A phenylalanine on a helix of the target, a cupin domain-containing protein from Actinomycetota, meets side chains from both CDR1 and CDR3 of the starting nanobody. Nothing here is measured: all structures and effects on binding are computed.

Target sequence: MSKYTILNLGDVENVAPKFQMPEGMDVRFPRRDLGCTLGGVGVEKLPPGVRQPFGHTHSRQEEIYVIAEGSGRIKLDDEVHELRPWDILRIGPGVMRNLEAGSDGITVIAFGAPLGEENDGEIVPGWWTD

Starting nanobody: QVQLQESGGGLVQPGGSLRLSCAASGRLSSMRVYSWFRQAPGKEREFVATAVFFLGKIFYADSVQGRFTVSRDNAKNTVYLQMNSLKPEDTAVYYCAIYTPYSDFDYSDYWGQGTQVTVSS

A model of the two together, with the target as the first chain:
Amino acid sequence: MSKYTILNLGDVENVAPKFQMPEGMDVRFPRRDLGCTLGGVGVEKLPPGVRQPFGHTHSRQEEIYVIAEGSGRIKLDDEVHELRPWDILRIGPGVMRNLEAGSDGITVIAFGAPLGEENDGEIVPGWWTD
Amino acid sequence: QVQLQESGGGLVQPGGSLRLSCAASGRLSSMRVYSWFRQAPGKEREFVATAVFFLGKIFYADSVQGRFTVSRDNAKNTVYLQMNSLKPEDTAVYYCAIYTPYSDFDYSDYWGQGTQVTVSS
């Protein structure tokens, strides 16, 4: 087992097409490429104005989102918050969350632990309406 | 752990029909995406159809559009590929695959063993 792994995100597959996400979305899951065993990381890019088509929650995982680029909004349960670069969010288990890019798009780096079982997450299509 | 089993393949004349089944065992996320692929001898595996039921969207390769239809039976964890107006060019081993995300940073893919479809006059 390697003691460390170094990758460039550009070499990690964009899986958004596999899940038929809105056009222009880029979703990458480097956890397995890195060989992480305790937690994970994902990077999601939403083009301008695009809202994730569902809200979701995790029953056990704690997540941290770091806003790397752009701007947007996030709905957390019943509240909507504005996001700007370098905002850092902790999202505990059970919190429903749904992200929307602003006019410049948004890039979010998500970290989470512990690594969940395959069915830790639940989704609600079309959850965020306004 | 998820296991997939395709069935329903066989030998059929041009213009005929077959219905393939993809039965899944094990617990699956509601975010799962079902795909059908096929591989003819000496050729690369090619996309046939993808169903994203939780978004209400189904996509087909151009070569099968209008002839093939995907449906599901949630109670049986089974997805079907109805293949009509079959042509010799549809001869291939057909594979079912499931992609299931389970975090903001990971997903799993599961594949069946394949089922042979032969269209021959």

Numbering runs sequentially along each chain, not by an antibody scheme. That phenylalanine is the target's Phe19. Binder CDR3 also reaches the target's β-strands and its helical Arg31 and Arg32. Each step mutates the reference, the best design so far. Mutated residues are the binder's, and their contact partners are the target's.

## Step 1

Y34N+F105W is predicted to bind far more tightly and becomes the reference. In CDR3, Trp105 keeps most of the phenylalanine's packing on the strands, including target Val41 and Phe111, and adds Arg31 and Glu63. Target Gly40 and Gly112, lacking side chains, plausibly leave room for the larger ring. Position 34 has no steady contact either way, but its contribution cannot be separated.

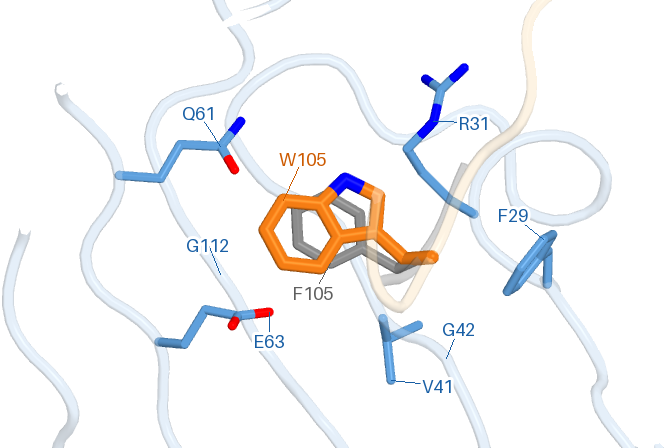
F105W near target Arg31, Val41, Glu63 and Gly112, with the old side chain gray, the new one orange and target residues blue. Here and below, any dashes link polar atoms that lie close in one sampled model; the description keeps to bonds found in a majority of the models.

## Step 2

With F54Y+Y99N, predicted binding is weaker. In CDR3, Tyr99 packs on target Lys18 and Phe19 and hydrogen-bonds to the lysine, whereas the short, polar Asn99 only grazes Phe19. In CDR2, Tyr54 keeps target Phe54 but loses Met21. Reduced nonpolar packing is a likely cost.

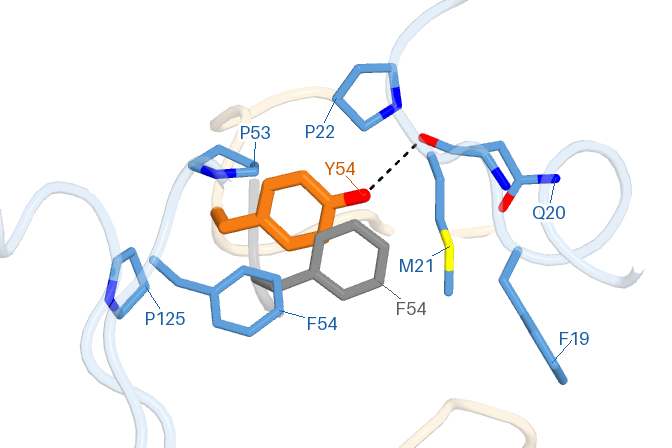
F54Y near target Phe19, Met21 and Phe54.

## Step 3

Computed binding goes down with M31I+T100A+D109E. The longer Glu109 trades a salt bridge with target Arg32 for one with Lys18, but approaches Glu13, which may repel it. Positions 31 and 100 have little or no contact before or after, so any effect there is probably indirect.

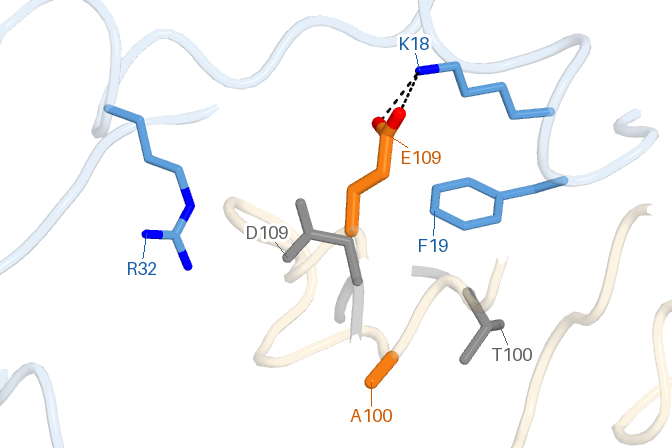
D109E and T100A with target Lys18, Phe19 and Arg32.

## Step 4

The predicted effect of F54L+Y99F+S103Q is strongly negative. No reliable pose emerges, leaving the new contacts unknown. The mutations remove the ring lying on target Met21 and Phe54, delete the hydroxyl of Tyr99, and enlarge a serine that skims target Phe29 and His58. The cause is unresolved.

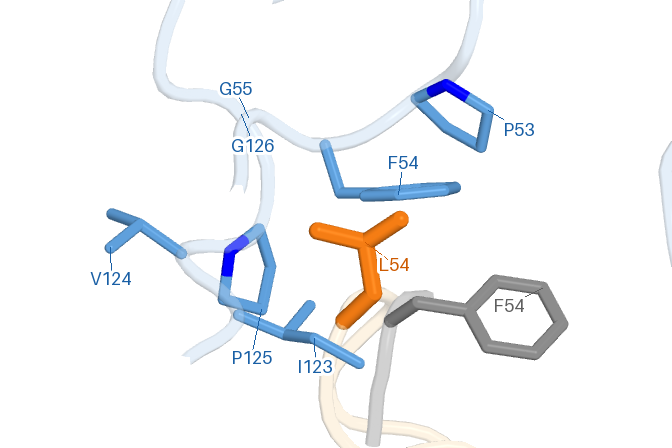
F54L laid onto the reference pose, near target Pro53, Phe54 and Ile123.

## Step 5

F54I+P101E is predicted to bind much more weakly. In CDR3, Pro101 sits against target Phe19, Met21 and Phe29, but Glu101 leaves them for Asn119, suggesting that this nonpolar patch disfavors a charge. Ile54 keeps target Phe54 and exchanges Met21 for Ile123.

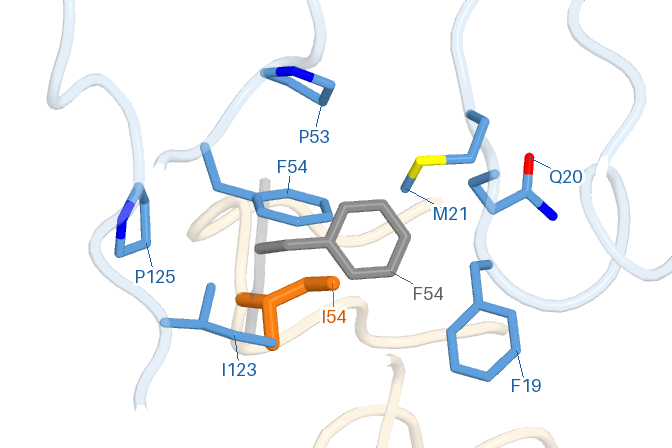
F54I near target Met21, Phe54 and Ile123.

## Step 6

For F53K+Y99I+D104G, computed binding falls sharply, and the complex cannot be modelled with confidence. Glycine cannot reproduce the side-chain hydrogen bonds from Asp104 to target His56 and Tyr65, and may loosen CDR3. Ile99 removes a ring from target Lys18 and Phe19, while Lys53 adds charge where phenylalanine brushed Pro125. Any of these could contribute.

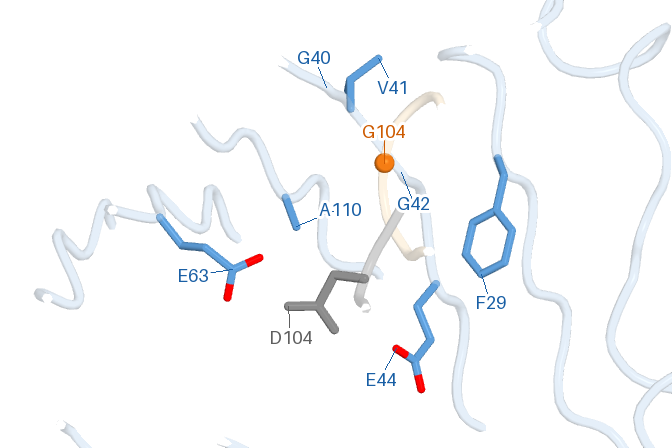
D104G laid onto the reference pose, near target Glu44, Glu63 and Ala110.

## Step 7

Predicted binding is far weaker for Y99W+Y107P. The nanobody adopts a different pose, with Trp99 on target Phe19, Phe54 and Ile123. In CDR3, Tyr107 packs on target Phe19, Phe29 and Arg32 and makes a backbone hydrogen bond to that arginine. Pro107 only skims Lys18 and Phe19, so an anchor on the helices appears lost.

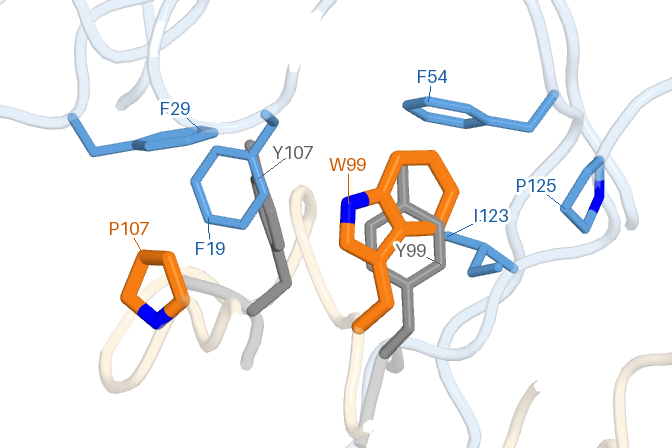
Y99W and Y107P near target Phe19, Phe29 and Phe54, with the old binder laid onto the new pose.

## Step 8

T100S+P101R has a large negative predicted effect. No dependable pose is found. Thr100 has only marginal contact, making the bulky, charged arginine the likelier cause: it replaces a proline nestled against target Phe19, Met21 and Phe29.

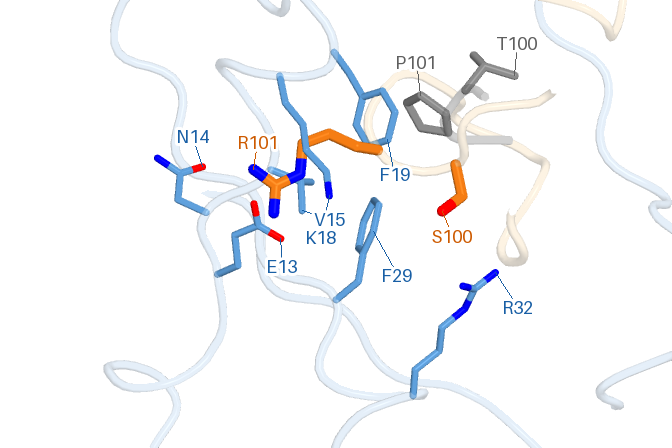
P101R and T100S laid onto the reference pose, near target Lys18, Phe19 and Phe29.

## Step 9

P101I+Y107W is predicted to bind more weakly. Ile101 retains target Phe19 and Phe29, though not Met21. Trp107 lies on target Val15, Lys18 and Phe19, giving up Phe29 and Arg32, and the pose shifts. The larger ring may not fit the tyrosine's place.

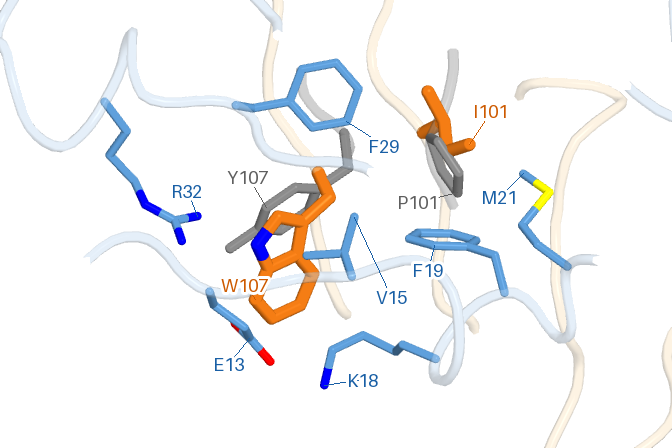
Y107W and P101I with target Val15, Lys18, Phe19 and Phe29.

## Step 10

Computed binding goes up with R32S+P101I+D106Y, which becomes the reference. Tyr106 replaces the aspartate's salt bridges to target Arg31 and Arg32 with packing on Arg31, Leu115 and Glu118, and hydrogen-bonds to Glu118. Ile101 again covers target Phe19 and Phe29, while Ser32 in CDR1 lightly touches Phe19, where the arginine had no steady partner. No single mutation can be credited, but isoleucine's presence here points to Trp107 as the liability in step 9.

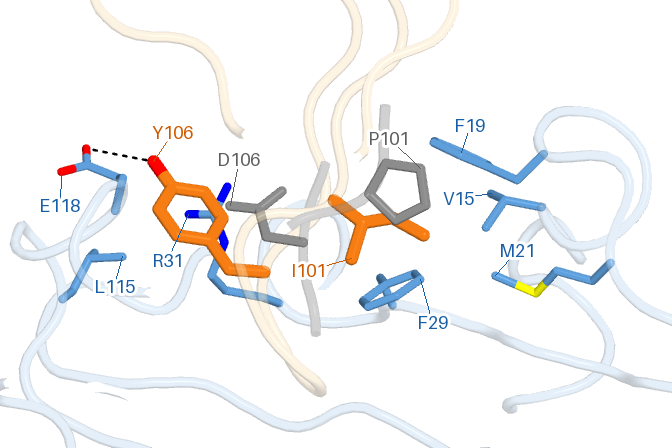
D106Y and P101I with target Phe19, Phe29, Arg31, Leu115 and Glu118.

## Step 11

With F54P+I101E+S108N, predicted binding is much weaker. The pose shifts, and Pro54 leaves target Phe19 and Phe54 for Pro125. Glu101 abandons target Phe19 and Phe29 to hydrogen-bond with Asn119, while Asn108 gains a hydrogen bond to Arg32. These polar contacts apparently cannot replace the lost packing on aromatic rings.

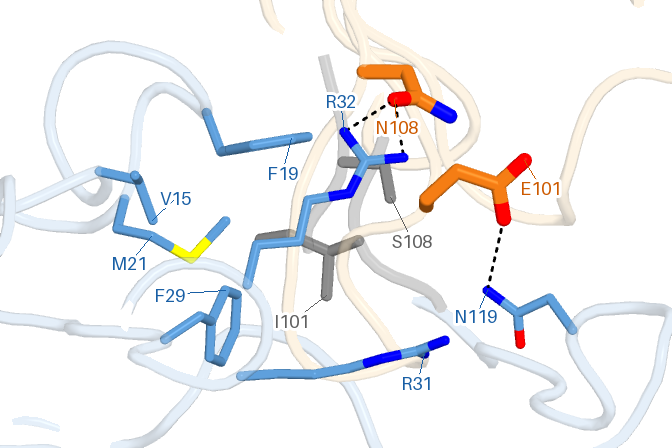
I101E and S108N with target Phe19, Phe29, Arg32 and Asn119.

## Step 12

The predicted effect of S29I+Y107H is negative. In this reference, Tyr107 spans target Val15, Phe19 and Phe29 and hydrogen-bonds to Lys18. The smaller, more polar His107 keeps only Phe29, a loss that probably outweighs the new packing of Ile29, in CDR1, on target Asn119.

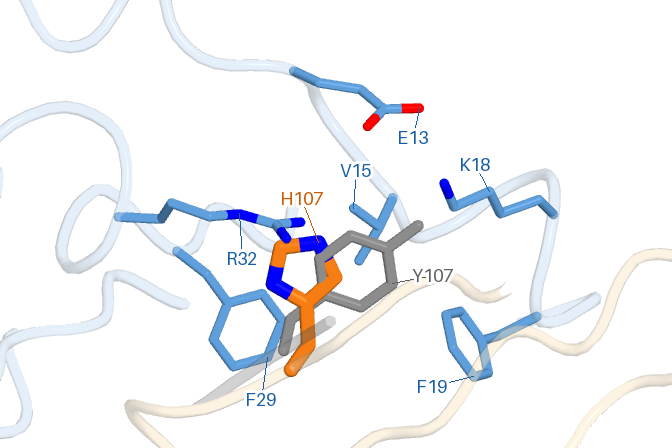
Y107H near target Val15, Lys18, Phe19 and Phe29.

## Step 13

Computed binding goes far down for M31V+S32I+S103A. In CDR1, the shorter Val31 keeps target Ile123 but loses Phe19, and Ile32 finds no steady partner. Ala103, like the serine, makes only glancing contacts. The pose shifts, but these modest local changes do not explain so large a drop.

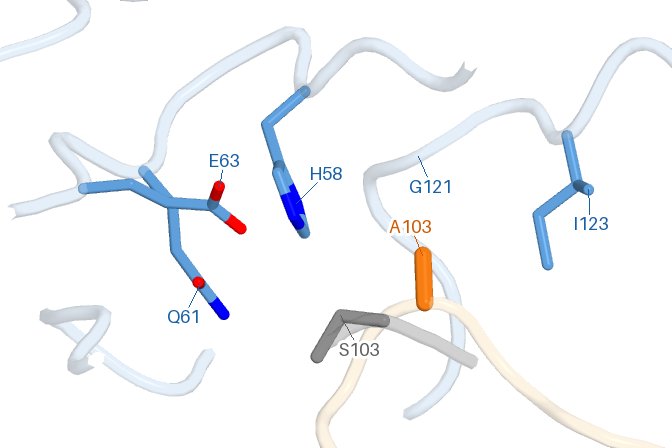
S103A near target His58, Gln61 and Glu63.

## Step 14

S32G+Y99F+Y106D leaves predicted binding about the same, and the reference stays. Asp106 exchanges the tyrosine's packing and hydrogen bond for a salt bridge with target Arg31, suggesting that either chemistry can serve. Phe99 preserves the packing on target Lys18 and Phe19, and Gly32 loses only a faint contact.

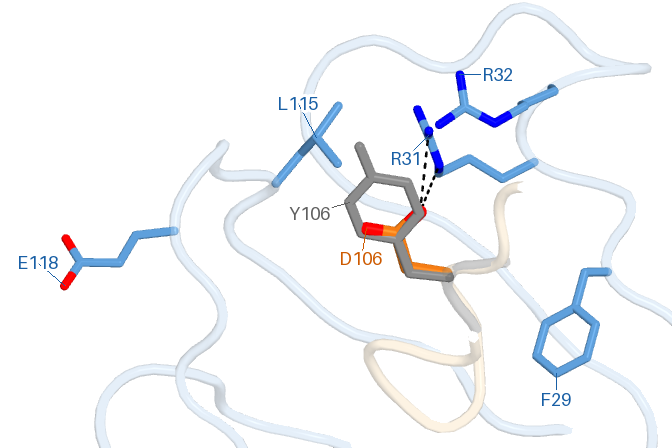
Y106D near target Arg31, Leu115 and Glu118.

## Step 15

S29W+I101E is predicted to bind far more weakly. Trp29 gains packing on target Glu118 and Asn119. This time Glu101 stays against target Phe19 and Phe29, so lost contact is not the explanation there. The cost may lie in shielding a carboxylate from water, although tryptophan could also contribute.

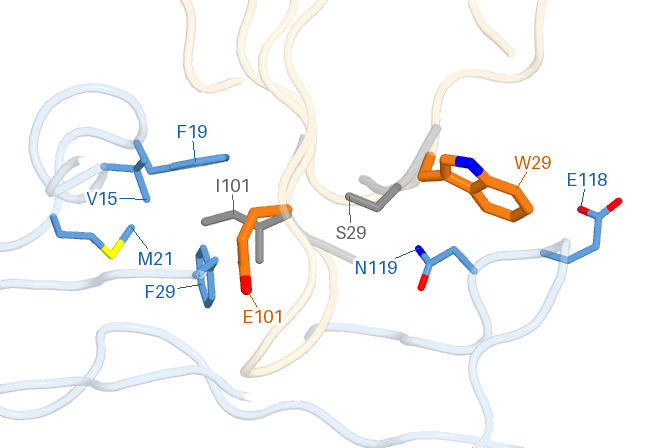
I101E and S29W with target Phe19, Phe29, Glu118 and Asn119.

## Step 16

The predicted effect of R27N+D104E is roughly neutral, and neither mutation is kept. Glu104 trades the hydrogen bonds to target His56 and Tyr65 for one to Gln52 and a backbone bond with Glu63, remaining near the like-charged Glu44. This polar region seems to accept more than one arrangement. In CDR1, Asn27 largely loses the arginine's contact with target Asn119.

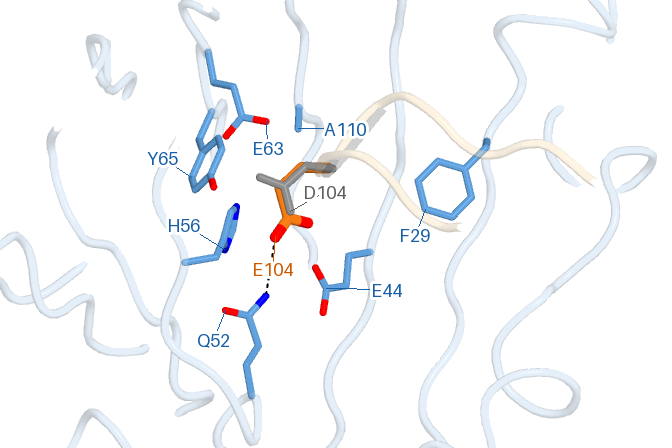
D104E near target Glu44, Gln52, His56, Glu63 and Tyr65.

## Step 17

Computed binding hardly moves with W105M+S108D, so the reference is retained. Met105 still packs on target Gly40, Val41, Phe111 and Gly112, but loses Arg31, Gln61 and the loop around Pro114. Asp108 forms salt bridges with target Arg31 and Arg32, which the serine only brushes. These gains and losses may cancel.

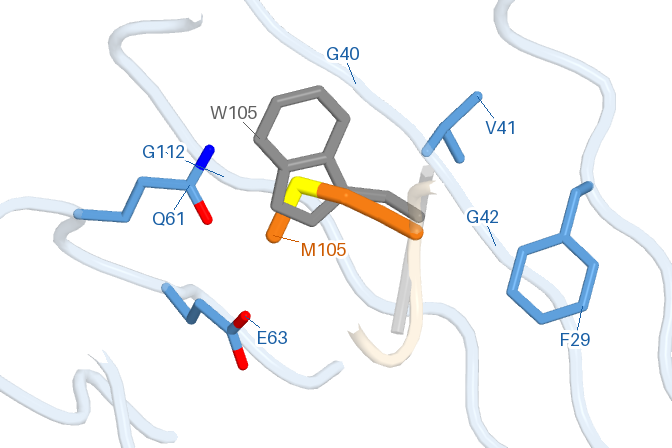
W105M near target Gly40, Val41, Gln61 and Gly112.

## Step 18

L28T+Y99F is predicted to bind more tightly and becomes the reference. Phe99 packs on target Lys18 and Phe19 as tyrosine does, and Thr28 in CDR1 gains only a light touch on Asn119. Elsewhere, binder Thr50 gains packing on target Gln20, and binder Asp109 a salt bridge with Lys18, while other contacts lapse. The contacts do not clearly explain the gain.

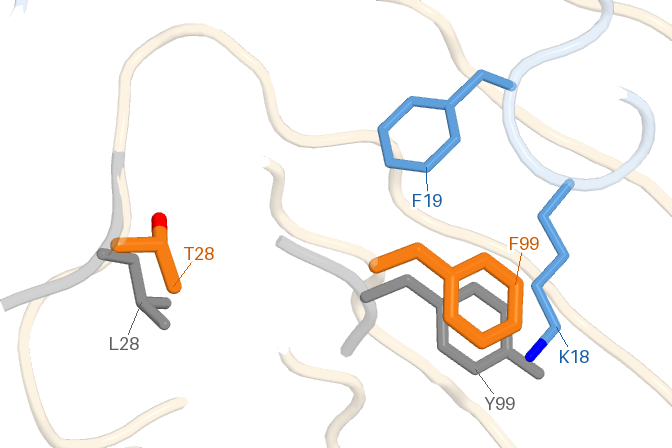
Y99F and L28T with target Lys18 and Phe19.

## Final design

The best design overall, from step 18, carries L28T+R32S+Y34N+Y99F+P101I+F105W+D106Y. It is predicted to bind far more tightly than the start, with a confidently modelled interface.

Final nanobody: QVQLQESGGGLVQPGGSLRLSCAASGRTSSMSVNSWFRQAPGKEREFVATAVFFLGKIFYADSVQGRFTVSRDNAKNTVYLQMNSLKPEDTAVYYCAIFTIYSDWYYSDYWGQGTQVTVSS

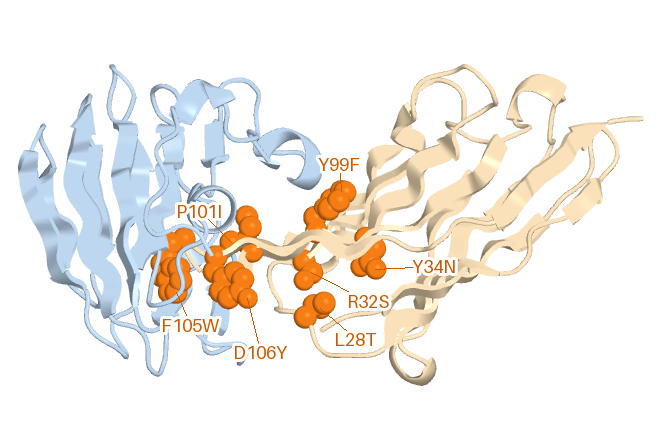
The final complex, with the target pale blue, the binder pale orange and side chains that differ from the start as orange spheres.

## What the target wants

Because mutations always come in groups, preferences at single positions are inferences. The predictions favor nonpolar cover for target Phe19 and Phe29: phenylalanine or tyrosine at binder position 99, isoleucine or proline at 101, and tyrosine at 107, which also reaches Lys18. Against the strands around target Gly40 and Gly112, they favor a large hydrophobic residue at 105, either tryptophan or, alongside Asp108, methionine. Binder Met31 and Phe54 cover the region around target Ile123, and CDR2 also packs on Gln20.

The polar contacts appear more adaptable. Position 104 accepts aspartate or glutamate near target His56 and Tyr65, position 106 takes tyrosine or aspartate beside Arg31, and binder Asp109 pairs with target Lys18 and Arg32.

Above all, the predictions argue against a charge at binder position 101. Every variant that replaces binder Met31, Phe54 or Tyr107, or puts asparagine, isoleucine or tryptophan at 99, is also predicted to bind more weakly.